Side-chain changes in a minibinder against a bacterial glycosyltransferase

The target is a glycosyltransferase family 4 protein from Escherichia coli, possibly a single domain of it.

Target sequence: VASLMVMPSTCESFGMAAVEAAACGVPVMVSNTGGLPCVIHHERTGILLPPDNRPAWLEALHAYLSAPAGFAKMAAMARRDVMSRFSMEVT

Starting minibinder: MSKALRKFIELAVDFLLVQSRILKNLLKKKKKIVPEPIVVKADPDKIIFETPKVKDEKDEDGKIVKKIRKKFMKKFGKVNKEIEEEKAKQ

A model of the two together, with the target as the first chain:
Amino acid sequence: VASLMVMPSTCESFGMAAVEAAACGVPVMVSNTGGLPCVIHHERTGILLPPDNRPAWLEALHAYLSAPAGFAKMAAMARRDVMSRFSMEVT
Amino acid sequence: MSKALRKFIELAVDFLLVQSRILKNLLKKKKKIVPEPIVVKADPDKIIFETPKVKDEKDEDGKIVKKIRKKFMKKFGKVNKEIEEEKAKQ
């Protein structure tokens, strides 16, 4: 079963959920707002979408659901990136 | 491609846009909000829509977001049921 994390977040504190999904190798689509562009690099480690642009979200979800395996490379890059940058966040 | 897939995509996008707009307005008020992420699963035989659970739901703003999510989950349930009924007619 292929999975996709979608997070229409506008708050920077929501970046941890995106980091967690990327660490699990799950493709991520998030809002291009706040601090999320610092966590996800568009078209390299995930997809950044404008929050109020219905056609953009329709196109992106359609592309994913039509060929979910095509997002695997991007998800692997995201996992490598966040494991490198955020692995020292230990309590 | 599939009629059911397009219907699911349109509902999911409408949910995302409503959630994003509500959160944007609450952030203008500098309110602390924890939105609920959406997980989309693509199975070969069906479309499954799941949301992961969000931990901090104790304040009033978190309860509002949770109520909106529940309303949309009912709509997703109806769409999934229509898909299964349509498939059973074959």

All structures and outcomes here are computed rather than measured, and real binding may differ.

The first step makes Q19W and A42V in the binder. Q19, in the first helix, has no lasting target contact, while A42, on a strand, forms a backbone hydrogen bond with target A2. Predicted binding is much stronger, and this design becomes the incumbent. V42 keeps the bond and reaches target Y64 and P68, plausibly burying more nonpolar surface. W19 stays off the target, though an indirect contribution is possible.

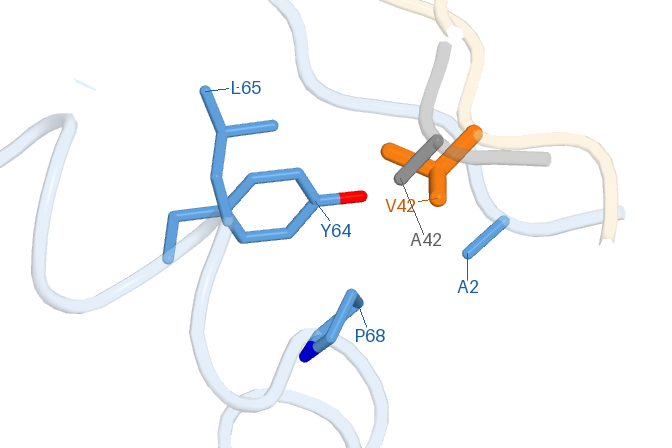
A42V beside target A2, Y64 and P68, with the old side chain gray, the new one orange and target residues blue. Only one of the repeated predictions is pictured each time, with dashes for its possible hydrogen bonds; the text follows the consensus of the predictions, so the two can differ.

Next come I9M and E10P in the first helix, where I9 lies against target L58, L61, H62 and L65, and E10 grazes R54 and L58. The modelled interface deteriorates sharply, and both mutations are dropped. The binder can no longer be placed reliably. Proline lacks the amide hydrogen a helix needs, making it the likelier cause.

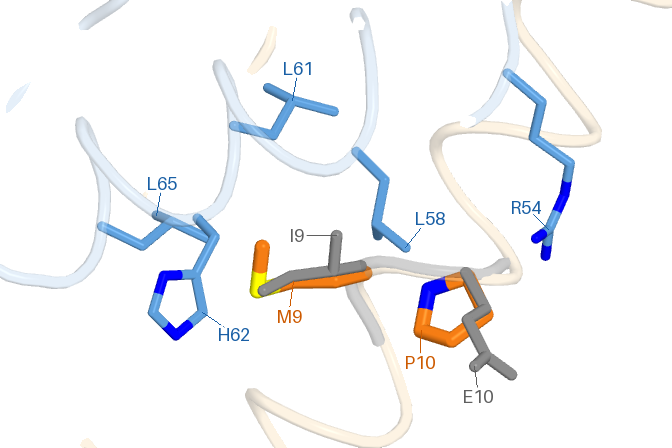
I9M and E10P with target R54, L58, H62 and L65.

I9A shortens the same isoleucine, accompanied by V65I in the binder's second helix, away from the target. The pair is predicted to be beneficial and is carried forward. A9 retains only target H62, I65 remains uninvolved, and binder L5 gains target S66. A smaller residue may let the helix settle more comfortably.

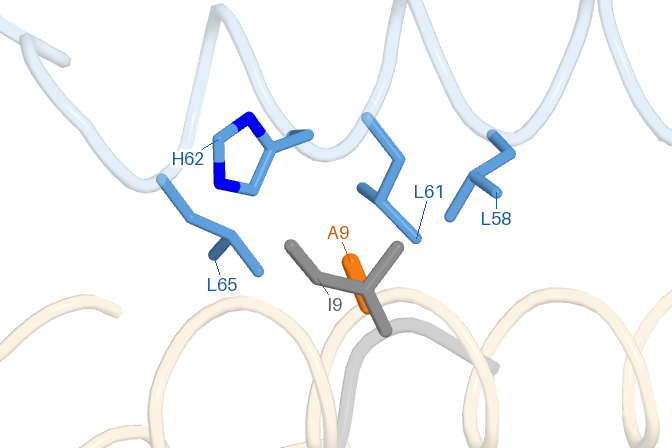
I9A facing target L58, L61, H62 and L65.

E10S replaces a glutamate resting on target L58, and V40I enlarges a strand residue that meets target L4 through both backbone and side chain. The step is predicted to be neutral, so the incumbent stands. S10 hydrogen-bonds to target R54, perhaps offsetting the lost packing, while I40 behaves like the valine.

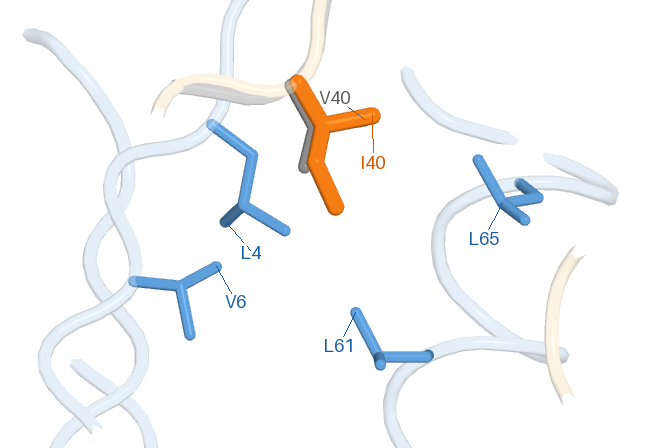
V40I near target L4, V6 and L61.

V40I returns with A9G, I38L and D43Y. Beforehand, A9 touches target H62, I38 pairs with the backbone of target V6 and contacts P8, and D43 only brushes target V1. The modelled interface improves, and all four mutations are kept. G9 hardly meets the target, L38 preserves the isoleucine's contacts, I40 extends to target L61, and Y43 lies against V1. Binder M1 and R6 also engage target S66 and H62, respectively. Better nonpolar packing along the strand may help, but the credit cannot be divided.

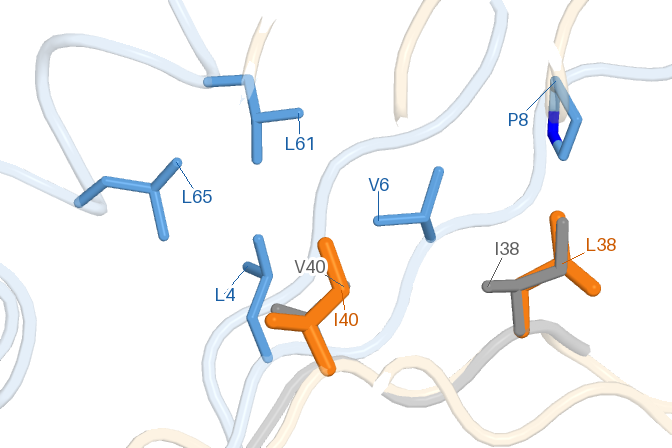
V40I and I38L with target L4, V6, P8 and L61.

The following step combines S20G with L38I. Both original residues contact target P8, and S20, in the first helix, hydrogen-bonds to its backbone. Predicted binding is weaker, and neither is retained. G20 cannot make that bond, and I38 keeps its strand pairing but leaves P8. A looser hold around this proline is a possible explanation.

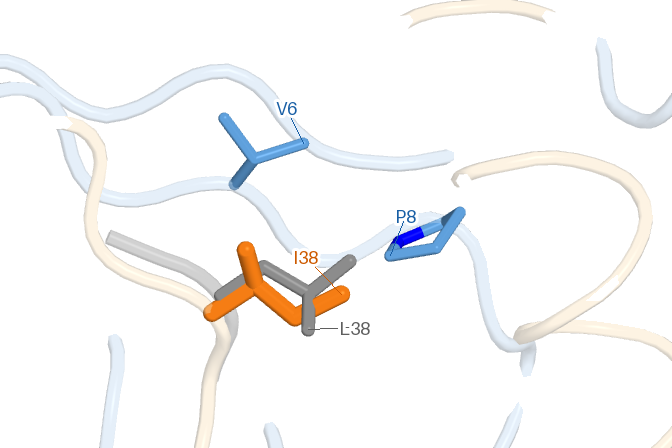
L38I beside target V6 and P8.

M1Y, D14N, L16Y and K24Y are applied together. Binder M1 touches target H62 and S66, L16 sits against P8 and W57, and D14 and K24 form salt bridges with R54 and D52. The variant is far inferior by the score and is discarded. No dependable binding arrangement emerges. Removing the charge pairs while adding bulky rings offers several possible causes.

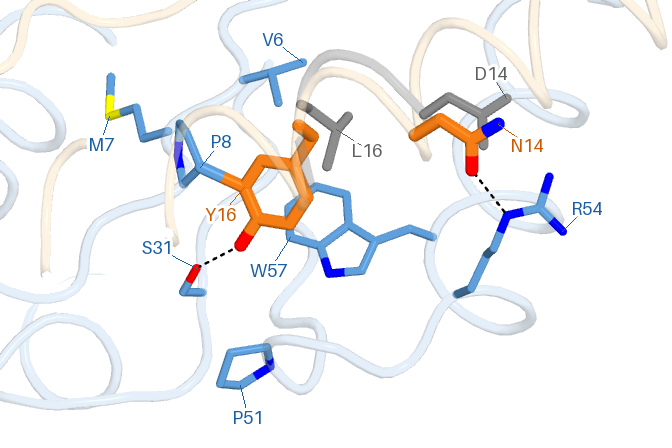
L16Y and D14N with target P8, R54 and W57.

E10M and V13Q alter the helix where E10 meets target L58 and V13 nestles among R54, W57, L58 and L61. The pair is predicted to be strongly deleterious, leaving the incumbent in place. M10 still reaches L58, but Q13 loses both leucines, and binder L17 and S20 also lose interactions. A polar amide probably fits poorly in this largely hydrophobic site.

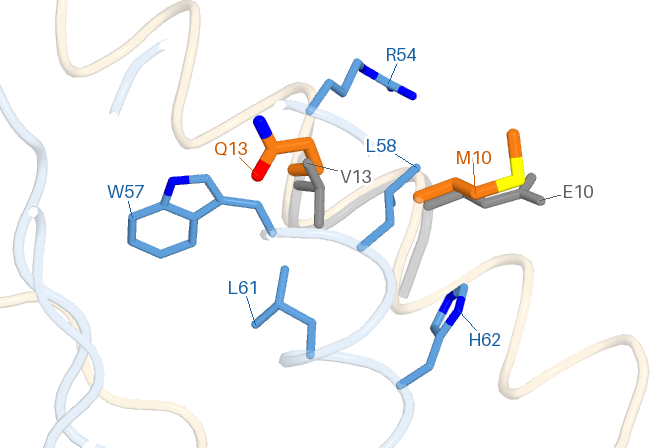
V13Q and E10M against target R54, W57, L58 and L61.

L16I reshapes the residue on target P8 and W57, while S20G again removes the hydroxyl bonded to P8. Predicted binding is essentially unchanged, and the incumbent stays. I16 keeps both partners and adds target V6, and binder R21 forms a salt bridge with target D52. Either these gains compensate or the serine's bond matters little.

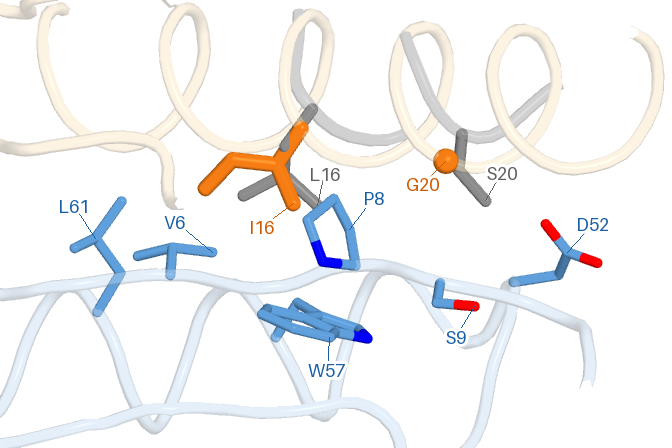
L16I and S20G with target V6, P8 and W57.

L27I changes a first-helix residue touching target C11, and K55P a binder loop position with no persistent target contact. The design is superior by the score and becomes the incumbent. I27 still touches C11 and P55 stays clear of the target, so the contacts do not explain the gain. Proline might stiffen the loop.

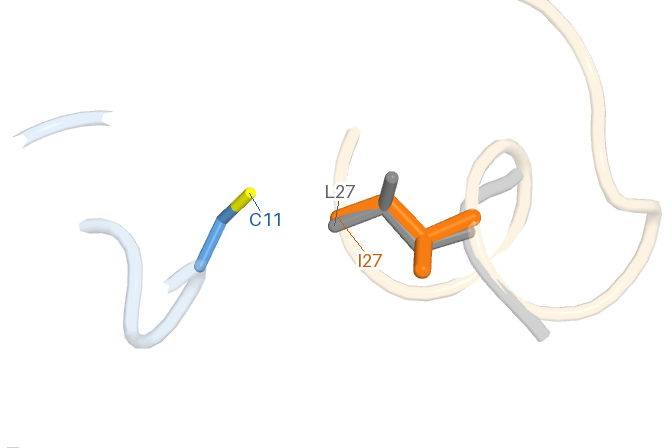
L27I beside target C11.

The next step makes R6K and P35S. Binder R6 leans on target H62 with a hydrogen bond involving the backbone, and P35, in the loop before the strand, covers target S13 and F14. The modelled interface deteriorates, and the pair is set aside. K6 reproduces the arginine's contacts, whereas S35 disengages and binder P37 loses target M7. The loop appears to need a nonpolar residue here.

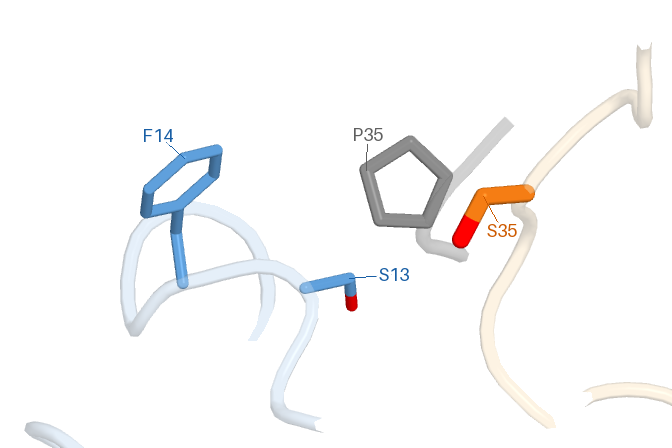
P35S near target S13 and F14.

G9H adds a side chain where the helix skims target L58, L61, H62 and L65, and P37F replaces a loop proline on target M5 and M7. Predicted binding is much weaker, so neither is adopted. H9 meets H62 and L65, and F37 trades M7 for target A17, but binder R6, L23 and K24 lose interactions. The added bulk may displace the helix.

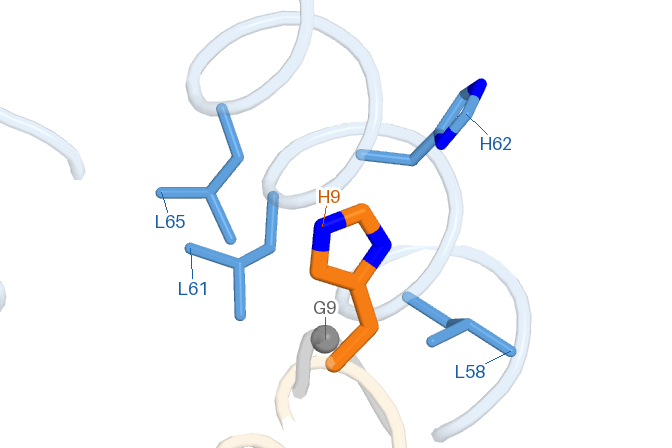
G9H facing target L58, L61, H62 and L65.

D14T removes the charge paired with target R54, and L23I alters a helix residue on target F14. The score is about level, and the incumbent is retained. T14 hydrogen-bonds to R54, as does binder E10, while I23 leaves F14 and the salt bridge from binder K24 to target D52 disappears. Hydrogen bonds seem able to substitute for the charge pair at R54.

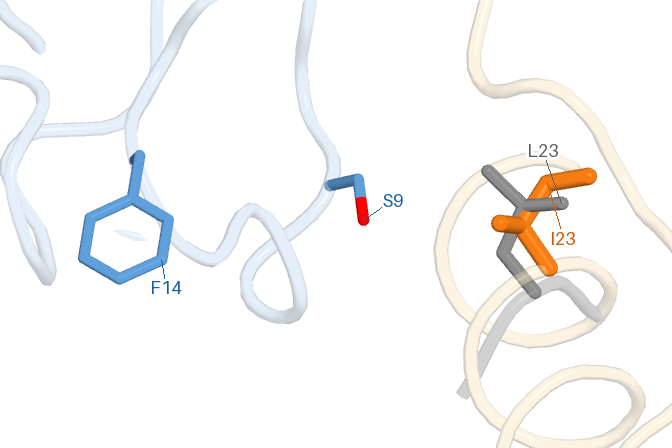
L23I with target S9 and F14.

G9E, L38I, Y43D and F72Y follow. G9 lies lightly over the target helix, L38 touches target V6 and P8, Y43 covers target V1, and F72 is outside the interface in the second helix. The set is predicted to be deleterious and is dropped. E9 hydrogen-bonds to target H62, but binder R6 loses its own bond there, and binder V13 loses target L61. I38 again leaves P8, D43 still meets V1, and Y72 stays uninvolved. Crowding at position 9 may contribute.

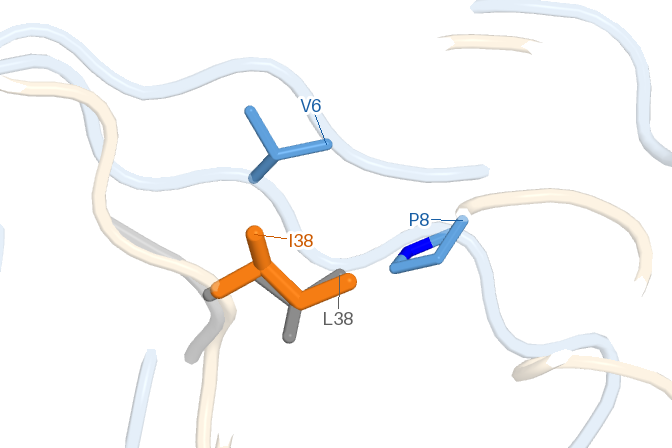
L38I next to target V6 and P8.

L16N and L17F change adjacent helix leucines, the first on target P8 and W57, the second on D52 and R54. The modelled interface deteriorates markedly, and the incumbent holds. F17 spreads onto target N53 and W57, but N16 makes only glancing contacts. Asparagine is probably a poor partner for the nonpolar proline and tryptophan rings.

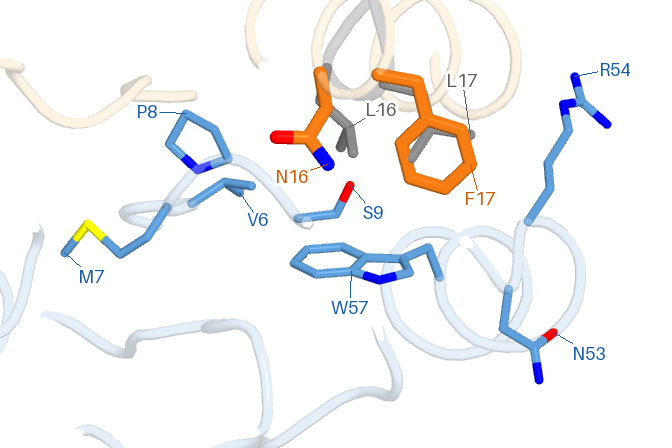
L17F and L16N with target P8, N53, R54 and W57.

E36Y replaces a loop residue that grazes target F14, and Y43N the tyrosine over target V1. This design is much inferior by the score and is not kept. Y36 gains no firmer hold, and N43 nearly loses V1. Less cover for that valine may matter, though such modest contact changes hardly explain so large a decline.

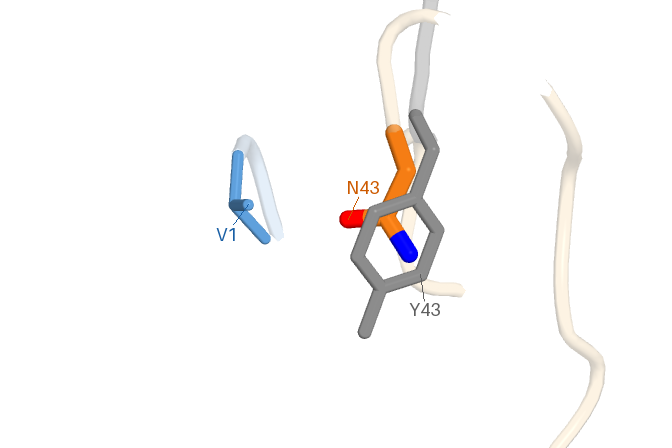
Y43N beside target V1.

L38I is then paired with V42I, at strand positions whose backbones bond to target V6 and A2, with L38 also touching P8. Predicted binding is weaker, and both are rejected. The bonds and the P8 contact survive, and I42 adds target Y64 and P68, so the contacts give no clear reason. L38I now appears in three declines, which suggests a preference for leucine, although it is never tested alone.

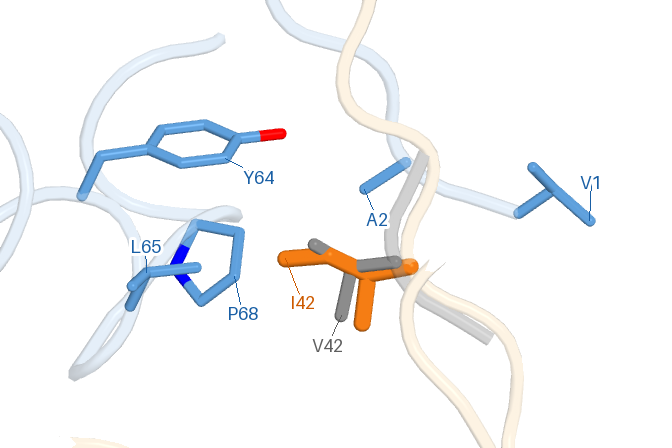
V42I with target A2, Y64 and P68.

K24Q removes the binder lysine paired with target D52, and P35M replaces the proline on target S13 and F14. The combination is predicted to be neutral, and the incumbent continues. Q24 only brushes D52, while M35 keeps the proline's partners and adds target C11. Unlike serine, methionine seems to supply enough nonpolar surface.

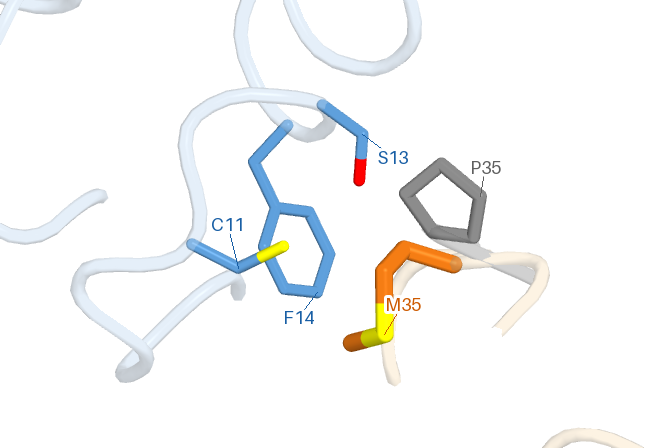
P35M against target C11, S13 and F14.

Another step makes F8M, A12G, L16W and Y43R. In the helix, F8 and A12 lightly touch target L65 and L61, and L16 rests on P8 and W57, while Y43 on the strand covers target V1. The modelled interface deteriorates greatly, and none is carried forward. M8 and G12 withdraw, R43 stays on V1, and W16 adds target V6 and L61 as binder I40 loses L61. Tryptophan may crowd the site, and glycine may destabilize the helix.

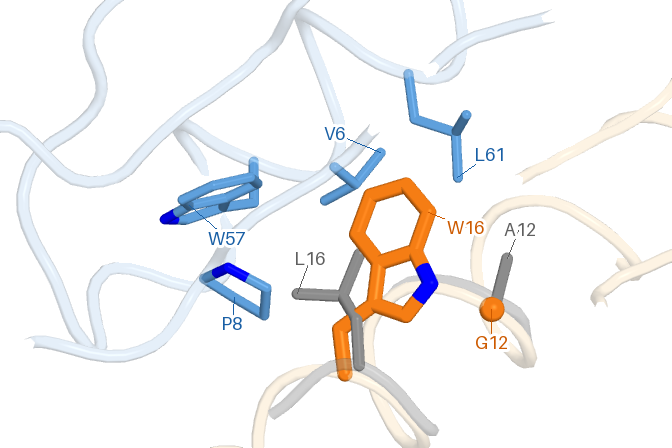
L16W and A12G with target V6, P8, W57 and L61.

The best design overall is the one produced by L27I and K55P, which also carries A9G, Q19W, I38L, V40I, A42V, D43Y and V65I. It is far superior to the start by the score, and its interface is modelled with confidence.

Final sequence: MSKALRKFGELAVDFLLVWSRILKNLIKKKKKIVPEPLVIKVYPDKIIFETPKVPDEKDEDGKIIKKIRKKFMKKFGKVNKEIEEEKAKQ

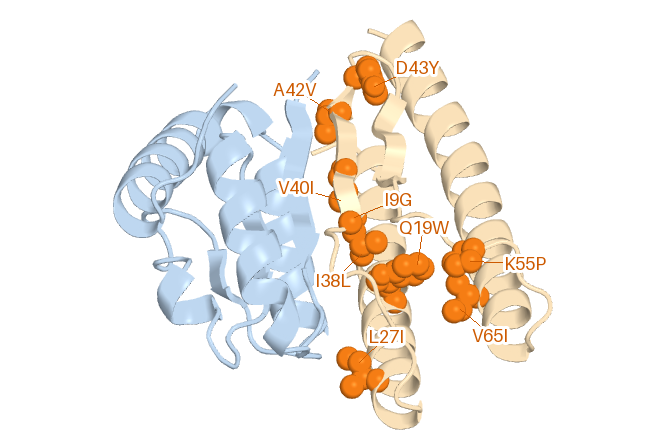
The final complex, with the target pale blue, the binder pale orange and side chains that differ from the start as orange spheres.

For this target, the predictions favor a strand and a helix working together, although every preference is inferred from combined mutations. On the binder strand, positions 38, 40 and 42 pair with the backbone of target V6, L4 and A2. Leucine is favored at 38, isoleucine or valine at 40, valine at 42, and tyrosine at 43 over target V1. In the preceding loop, proline or methionine at 35 suits target S13 and F14, and proline at 37 covers M5 and M7.

On the binder helix, the predictions favor glycine or alanine at 9, valine at 13 against target W57, L58 and L61, and leucine or isoleucine at 16 against P8 and W57. Position 14 needs a partner for target R54, which aspartate or threonine can provide, while the polar contacts of binder S20 and K24 appear replaceable. The predictions disfavor large side chains at 9, proline at 10, polar amides at 13 or 16, aromatic rings at 16 and serine at 35. Fit appears to matter more than added contact, since several designs that reach new target residues are predicted to bind more weakly.